User: The target is bacterial glutamyl-tRNA amidotransferase.

Target sequence: MIYEKILEDYKISMKEKQEIRKLTLNFVLAQIKNKKIELQRDPNDDEIIAILKKEIKSLNEAISFLEKANKAEELAEEQEKIKILECYLPAMLSKEQTKNLIESFLSSLGIADLKTGRGLLMKELMANHKTELDTSLVNEVINEML

Starting minibinder: GEFKKKIEELFDLAKKEGSKEFYEAYQILKRLLREFGFDGLSSEELEKYRKFRVEYAKYLASQ

Computed backbone of the complex, before any changes:
């Protein structure tokens, strides 16, 4: 379970004085704790992945401005936070793997016209492979197939 | 406690986005959270910190 791995790595980061890792995992653990209170249960791996992806998105937004500011040390710190968080995410399908999956689903769902069947395709892809798919890449592949 | 009260004070200063006081408050906030951690902050307060982080990066880019 991803939660237990994050918690263990946080404890190690404190022992080994890995300040950036400690700060990054502490922030995520605070979000997980609040989510646990909201749900009145432990979050599952998909819910934890959503928390991680939201933090990565926010870090990338800050990074875009730090690149413009020419602040190399601050930029490197934020980039390291992203690398730390990415270690907990499942491997994403490559573009070729994404295309093969889309073609497989089109065939199994009997979708002959992608323009009219896109909604059903997206629904079934997300129901079965949500954590493995990059939505931007899926849309890119679909657009190339039109 | 006293730590949470200080955090709330710094978030109130953040309402003055674009001012020198706002960016100074962010630096103090970042230093405190690095030392004491994020435990005990609500989801709303954690989201404010994310927004603060982005606004601070924008400020640096404008210098």
């Amino acid at each position: 379970m991803i939660y237990e791995k994050i918690l263990e790595d946080y404890k190690i980061s404190m022992k080994e004085k890995q300040e950036i890792r400690k700060l990054t995992l502490n922030f995520v653990l605070a979000q997980i704790k609040n989510k646990k209170i909201e749900l009145q249960r432990d979050p599952n791996d998909d819910e934890i992945i959503a928390i991680l992806k939201k933090e990565i998105k926010s870090l990338n937004e800050a990074i875009s401005f730090l690149e413009k500011a020419n602040k190399a040390e601050e930029l490197a710190e934020e980039q390291e936070k992203i690398k730390i968080l990415e270690c907990y995410l499942p491997a994403m399908l490559s573009k070729e793997q994404t295309k093969n999956l889309i073609e497989s689903f089109l065939s199994s769902l009997g979708i002959a016209d992608l323009k009219t069947g896109r909604g059903l395709l997206m629904k079934e892809l997300m129901a079965n492979h949500k954590t493995e798919l990059d939505t931007s890449l899926v849309n890119e592949v679909i657009n190339e197939m039109l | 406690g006293e730590f949470k009260k200080k955090i709330e004070e710094l978030f109130d200063l953040a309402k003055k986005e674009g001012s020198k006081e706002f960016y100074e408050a962010y630096q103090i906030l970042k230093r405190l959270l690095r030392e004491f951690g994020f435990d005990g902050l609500s989801s709303e307060e954690l989201e404010k910190y994310r927004k603060f982080r982005v606004e601070y990066a924008k400020y640096l880019a404008s210098q």

Reply: All structures and effects on binding here are computed predictions, not measurements.

User: The first step is G18K+S43D+R50E. G18 has no steady contact, S43 hydrogen-bonds to target N34, and R50 lies against target F27, K54 and S58 while salt-bridging E55. Is this an upgrade over the start?

Reply: No, it's a predicted sideways move, so the start remains the current lead. D43 still bonds to target N34 but sits near E38, E50 keeps target F27 but faces the like-charged E55, and K18 makes no contact. The lost salt bridge appears dispensable.

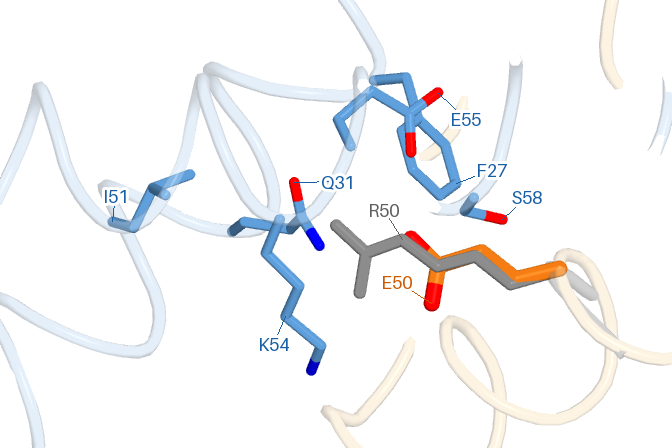
R50E beside target F27, K54, E55 and S58, with the old side chain gray, the new one orange and target residues blue. Dashes in these pictures mark polar contacts in a single prediction; the text goes by what most predictions agree on, which may be fewer bonds.

User: Binder K30 only grazes target E77. Is it correct that K30F outperforms the current lead?

Reply: No, predicted performance is on par, and K30 stays. F30 rests on target L23, a hydrophobic contact that seems to add little.

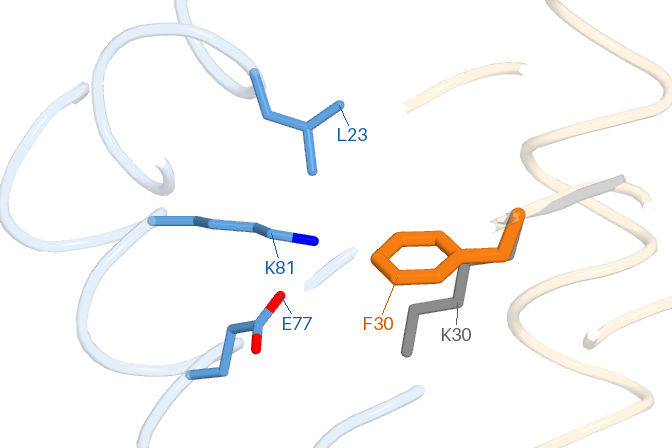
K30F with target L23, E77 and K81.

User: Binder S42 brushes target N34, V54 sits against target E61, A62 and F65, and L60 meets target K71. What does S42E+V54R+L60N do to the strength of the complex?

Reply: It is predicted to weaken it and is dropped. E42 still brushes target N34, and N60 keeps target K71 and hydrogen-bonds to E74, but R54 hardly reaches target E61 and F65. Losing valine's packing may be the cost, though no mutation is isolated.

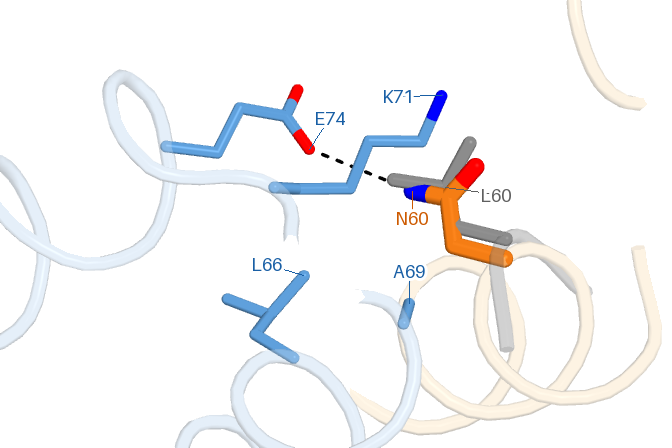
L60N with target L66, A69, K71 and E74.

User: Binder K48, in helix 3, has no steady target contact. What should K48N mean for target engagement?

Reply: Stronger engagement is predicted, making this the current lead. N48 makes no contact either. Elsewhere, binder R50 trades packing on target F27 for a hydrogen bond to Q31, and binder R34 nears the like-charged target K81. These shifts don't clearly explain the gain.

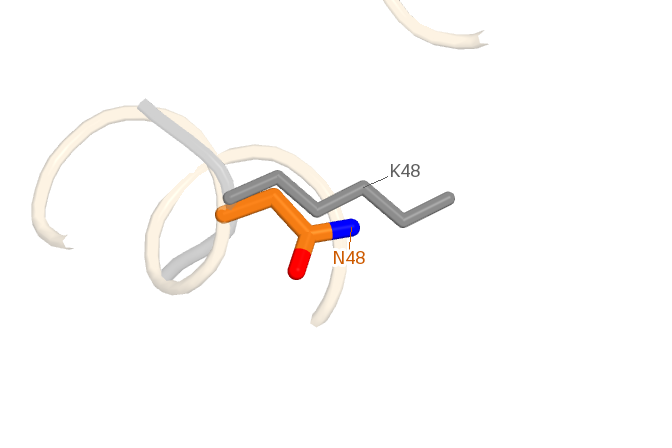
K48N, with no target residue close enough to draw.

User: Binder L60 leans on target K71. Is L60I an upgrade?

Reply: No, modelled binding moves sideways, so L60 stays. I60 reaches target L66 as well as K71, suggesting that either aliphatic shape fits here.

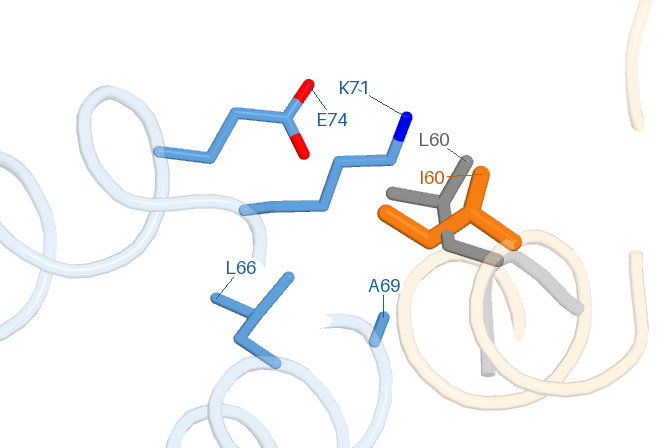
L60I with target L66, A69, K71 and E74.

User: In the current lead, V54 rests against target E61. Is it fair to say V54N binds better?

Reply: No, it is predicted to underperform, and V54 stays. N54 hydrogen-bonds to target E61, while binder R50 shifts from target Q31 back to F27. The new bond may not repay the cost of burying a polar group, and asparagine is also a poor helix former.

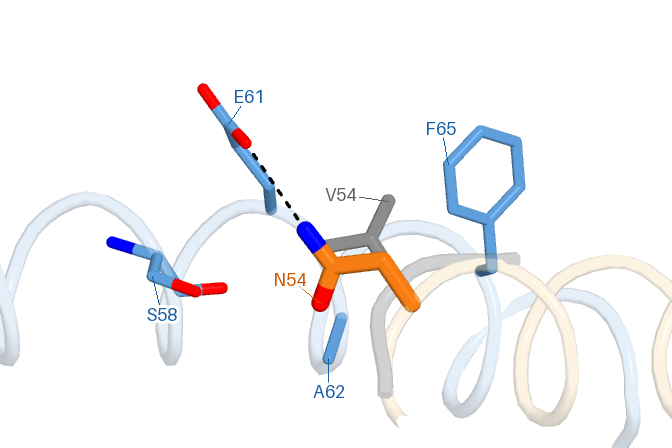
V54N with target S58, E61, A62 and F65.

User: D39, in the binder's loop, skims target N26 and A30. What does D39K do to the complex's strength?

Reply: Nothing notable in the prediction, so it isn't kept. K39 skims the same residues, and binder F38 picks up target L23. So light a contact probably tolerates either charge.

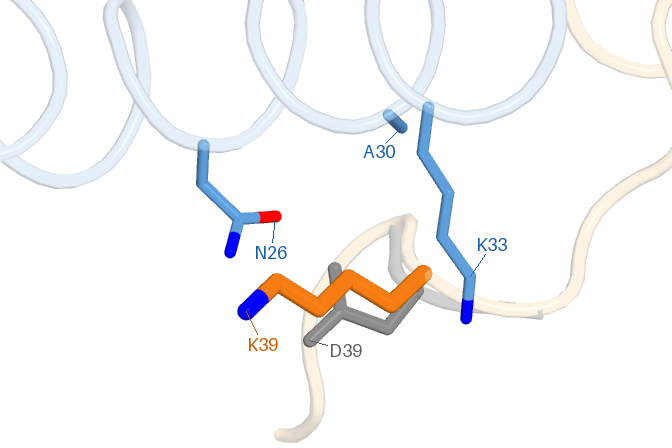
D39K with target N26, A30 and K33.

User: F38M+D39P+R53M changes D39 along with F38, which contacts target N26 and F27 and has a backbone hydrogen bond with N26. Binder R53 salt-bridges target E55, bonds to S58 and touches L59. What is the outlook for engagement?

Reply: Far weaker engagement is expected, and the current lead stands. M38 touches target N26, F27 and A30 but loses the backbone bond, and P39 makes no contact. M53 lies on target S58 and L59 without arginine's polar bonds. Their loss, a loop distorted by proline, or both could be responsible.

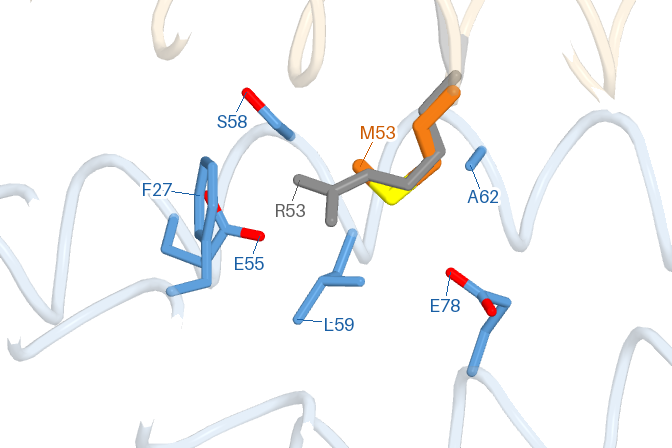
R53M with target E55, S58, L59 and E78.

User: Binder F38 holds target N26 and F27, R50 engages target Q31, K54, E55 and S58, and L60 meets target K71. Is F38L+R50L+L60M an upgrade?

Reply: No, it's a large predicted downgrade and is discarded. L38 and M60 keep their predecessors' partners, while L50 touches only target F27. Lost reach at position 50 or the missing ring at 38 may explain it.

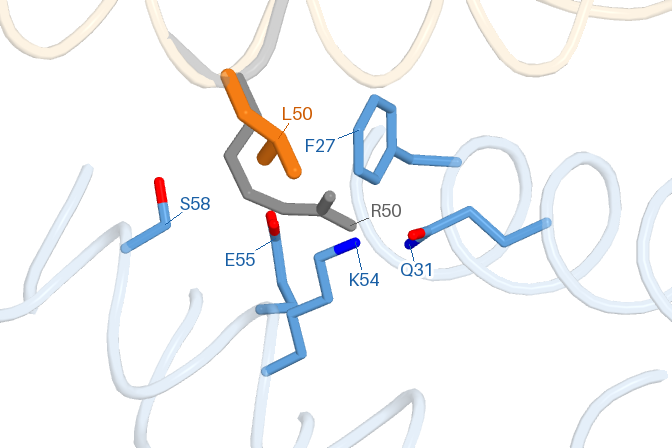
R50L with target F27, Q31, K54, E55 and S58.

User: Binder D12 has no steady contact, L46 sits on target F27, A30 and Q31, and R50 engages target Q31, K54, E55 and S58. Is it correct that D12E+L46F+R50M outperforms the current lead?

Reply: Yes, it is predicted to, and it becomes the current lead. E12 makes no contact, and F46 keeps leucine's partners. M50 lies along target F27, K54 and S58, with a backbone hydrogen bond to S58. Binder R53 gains target A62 and a salt bridge to E78, though binder S43 loses its hydrogen bond. Plausibly the ring fills its patch better, while methionine keeps its reach without repelling target K54, but the credit can't be divided.

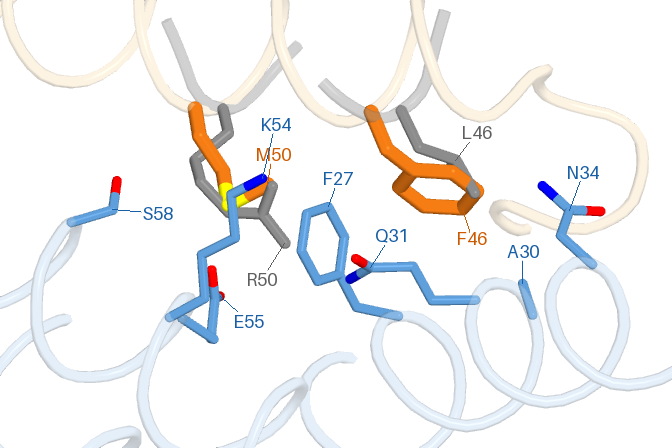
L46F+R50M with target F27, A30, Q31, K54 and S58.

User: Binder E2 and K20 lack steady contacts, while E47 salt-bridges target K54. How does E2I+K20E+E47D affect the complex's strength?

Reply: Computed strength barely changes, so none is kept. I2 and E20 stay off the interface, and binder D39 gains a salt bridge to target K33. D47 still pairs with target K54, so either acid seems to serve.

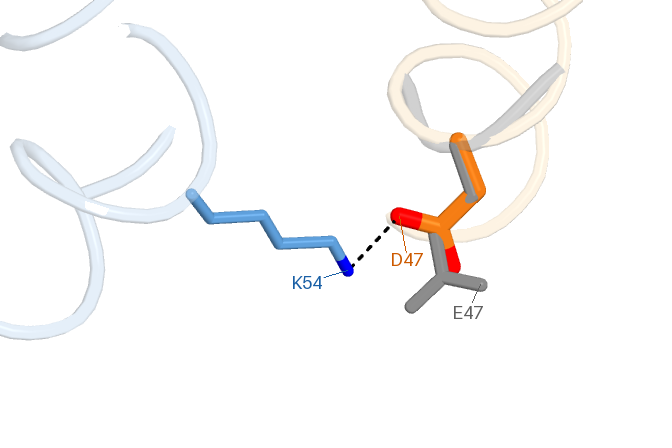
E47D with target K54.

User: Binder F46 covers target F27, A30 and Q31, Y49 also meets target F27, and R53 bridges target E55 and E78. What would F46Y+Y49E+R53N do to engagement?

Reply: Much weaker engagement is predicted, and it is set aside. No reliable pose emerges, so the new contacts are unknown. Added polarity around target F27 and the loss of arginine's charge are both plausible causes.

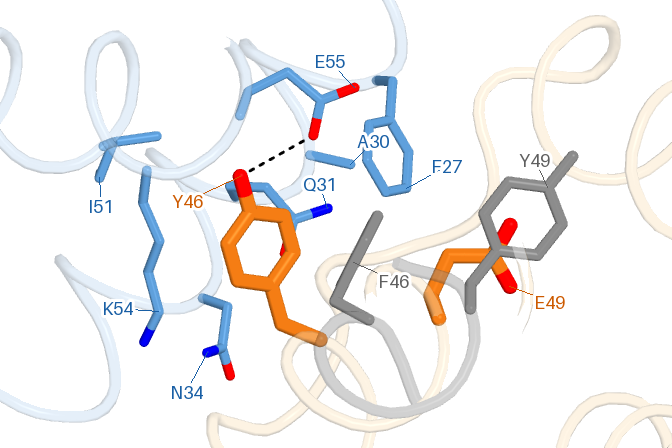
F46Y+Y49E with target F27, A30, Q31 and E55.

User: Binder I28, in helix 2, has no lasting target contact. Is I28K an upgrade?

Reply: No, it's a sideways move in predicted binding, and I28 stays. K28 also misses the target, which probably explains why.

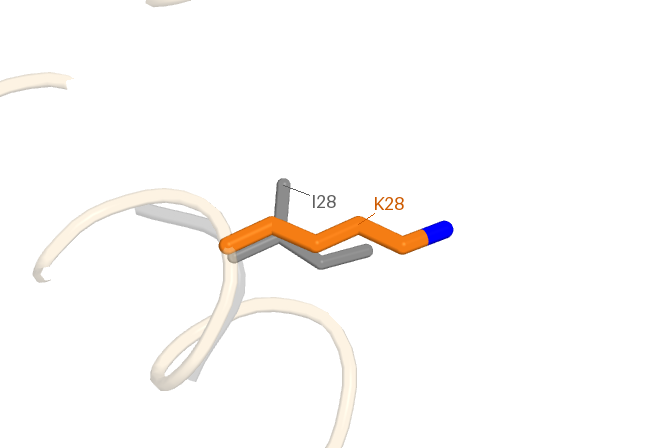
I28K, with no target residue near enough to show.

User: Binder S43 grazes target N34, R53 pairs with target E55 and E78, and A61 touches target F65. Would S43F+R53S+A61Y outperform the current lead?

Reply: No, it underperforms badly in the prediction and is dropped. The binder can't be placed with confidence. Serine cannot replace arginine's salt bridges, and the new rings may crowd the interface.

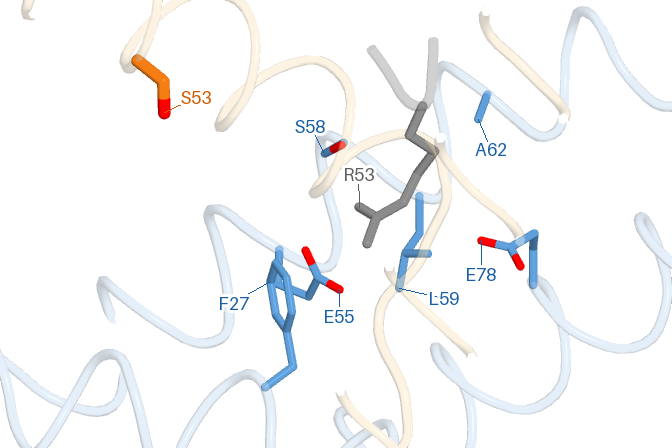
R53S laid onto the current lead's pose, with target E55, S58, L59 and E78.

User: Binder L41 has a backbone hydrogen bond with target N34, V54 contacts target E61, A62 and F65, and K58 lies on target F65. What does L41V+V54L+K58R do to the complex?

Reply: It greatly weakens predicted binding and isn't carried forward. The pose is too uncertain to read. The mutations look conservative, but leucine may be too bulky at 54, or valine may reshape the loop.

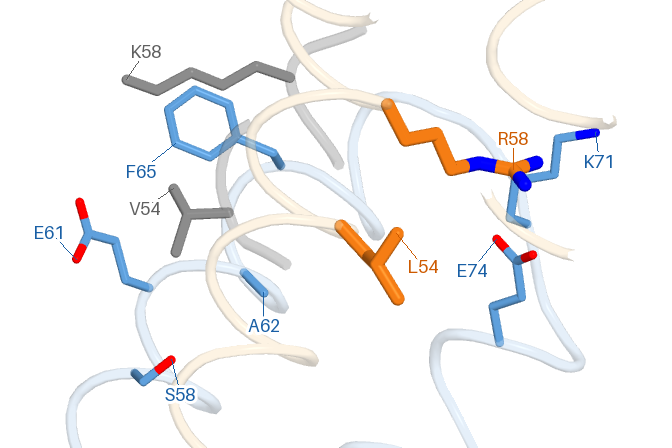
V54L+K58R laid onto the current lead's pose, with target E61, A62 and F65.

User: Binder S42 brushes target N34, F46 covers target F27, A30 and Q31, and R53 bridges target E55 and E78. Predict the consequence of S42A+F46N+R53A for engagement.

Reply: Expect far weaker engagement, so the current lead stays. There is no trustworthy pose, but removing aromatic packing and salt bridges together is a likely cause.

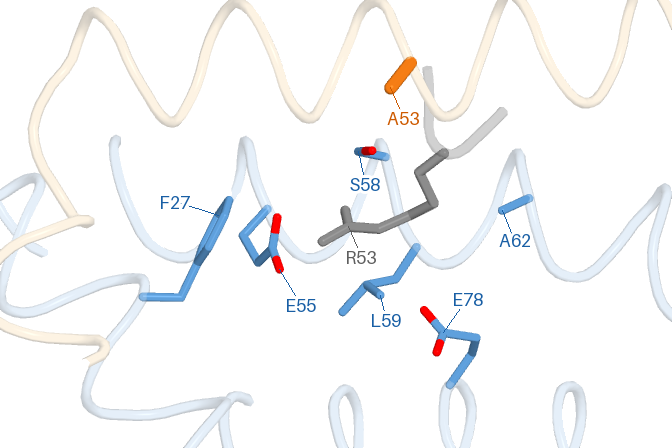
R53A laid onto the current lead's pose, with target E55, S58, L59 and E78.

User: Which design comes out best, and what does this target want?

Reply: The best predicted binder carries D12E+L46F+K48N+R50M and has a confidently modelled interface.

Its sequence: GEFKKKIEELFELAKKEGSKEFYEAYQILKRLLREFGFDGLSSEEFENYMKFRVEYAKYLASQ

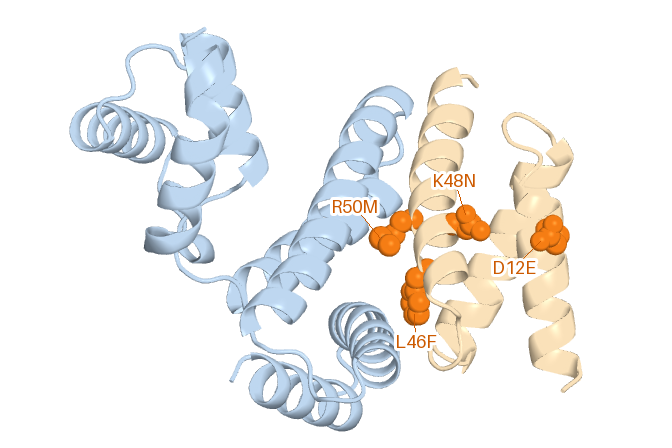
The whole final complex, with the target pale blue, the binder pale orange and the side chains that differ from the start as orange spheres.

The predictions favor hydrophobic cover around target F27, supplied by the binder's aromatic F38, F46 and Y49 and its long, flexible M50. They favor arginine at binder position 53, reaching target E55, S58 and E78, and compact nonpolar V54 and A57 against target A62 and its neighbors. The binder's loop adds backbone hydrogen bonds with target N26 and N34, an acid at binder position 47 pairs with target K54, and binder N48 helps without a direct contact.

They argue against replacing binder R53 or F38, since every such variant fares far worse, though always alongside other mutations. Every replacement of binder V54 also loses ground, with only asparagine tested alone. An extra peripheral contact, as with K30F or L60I, brings no predicted gain.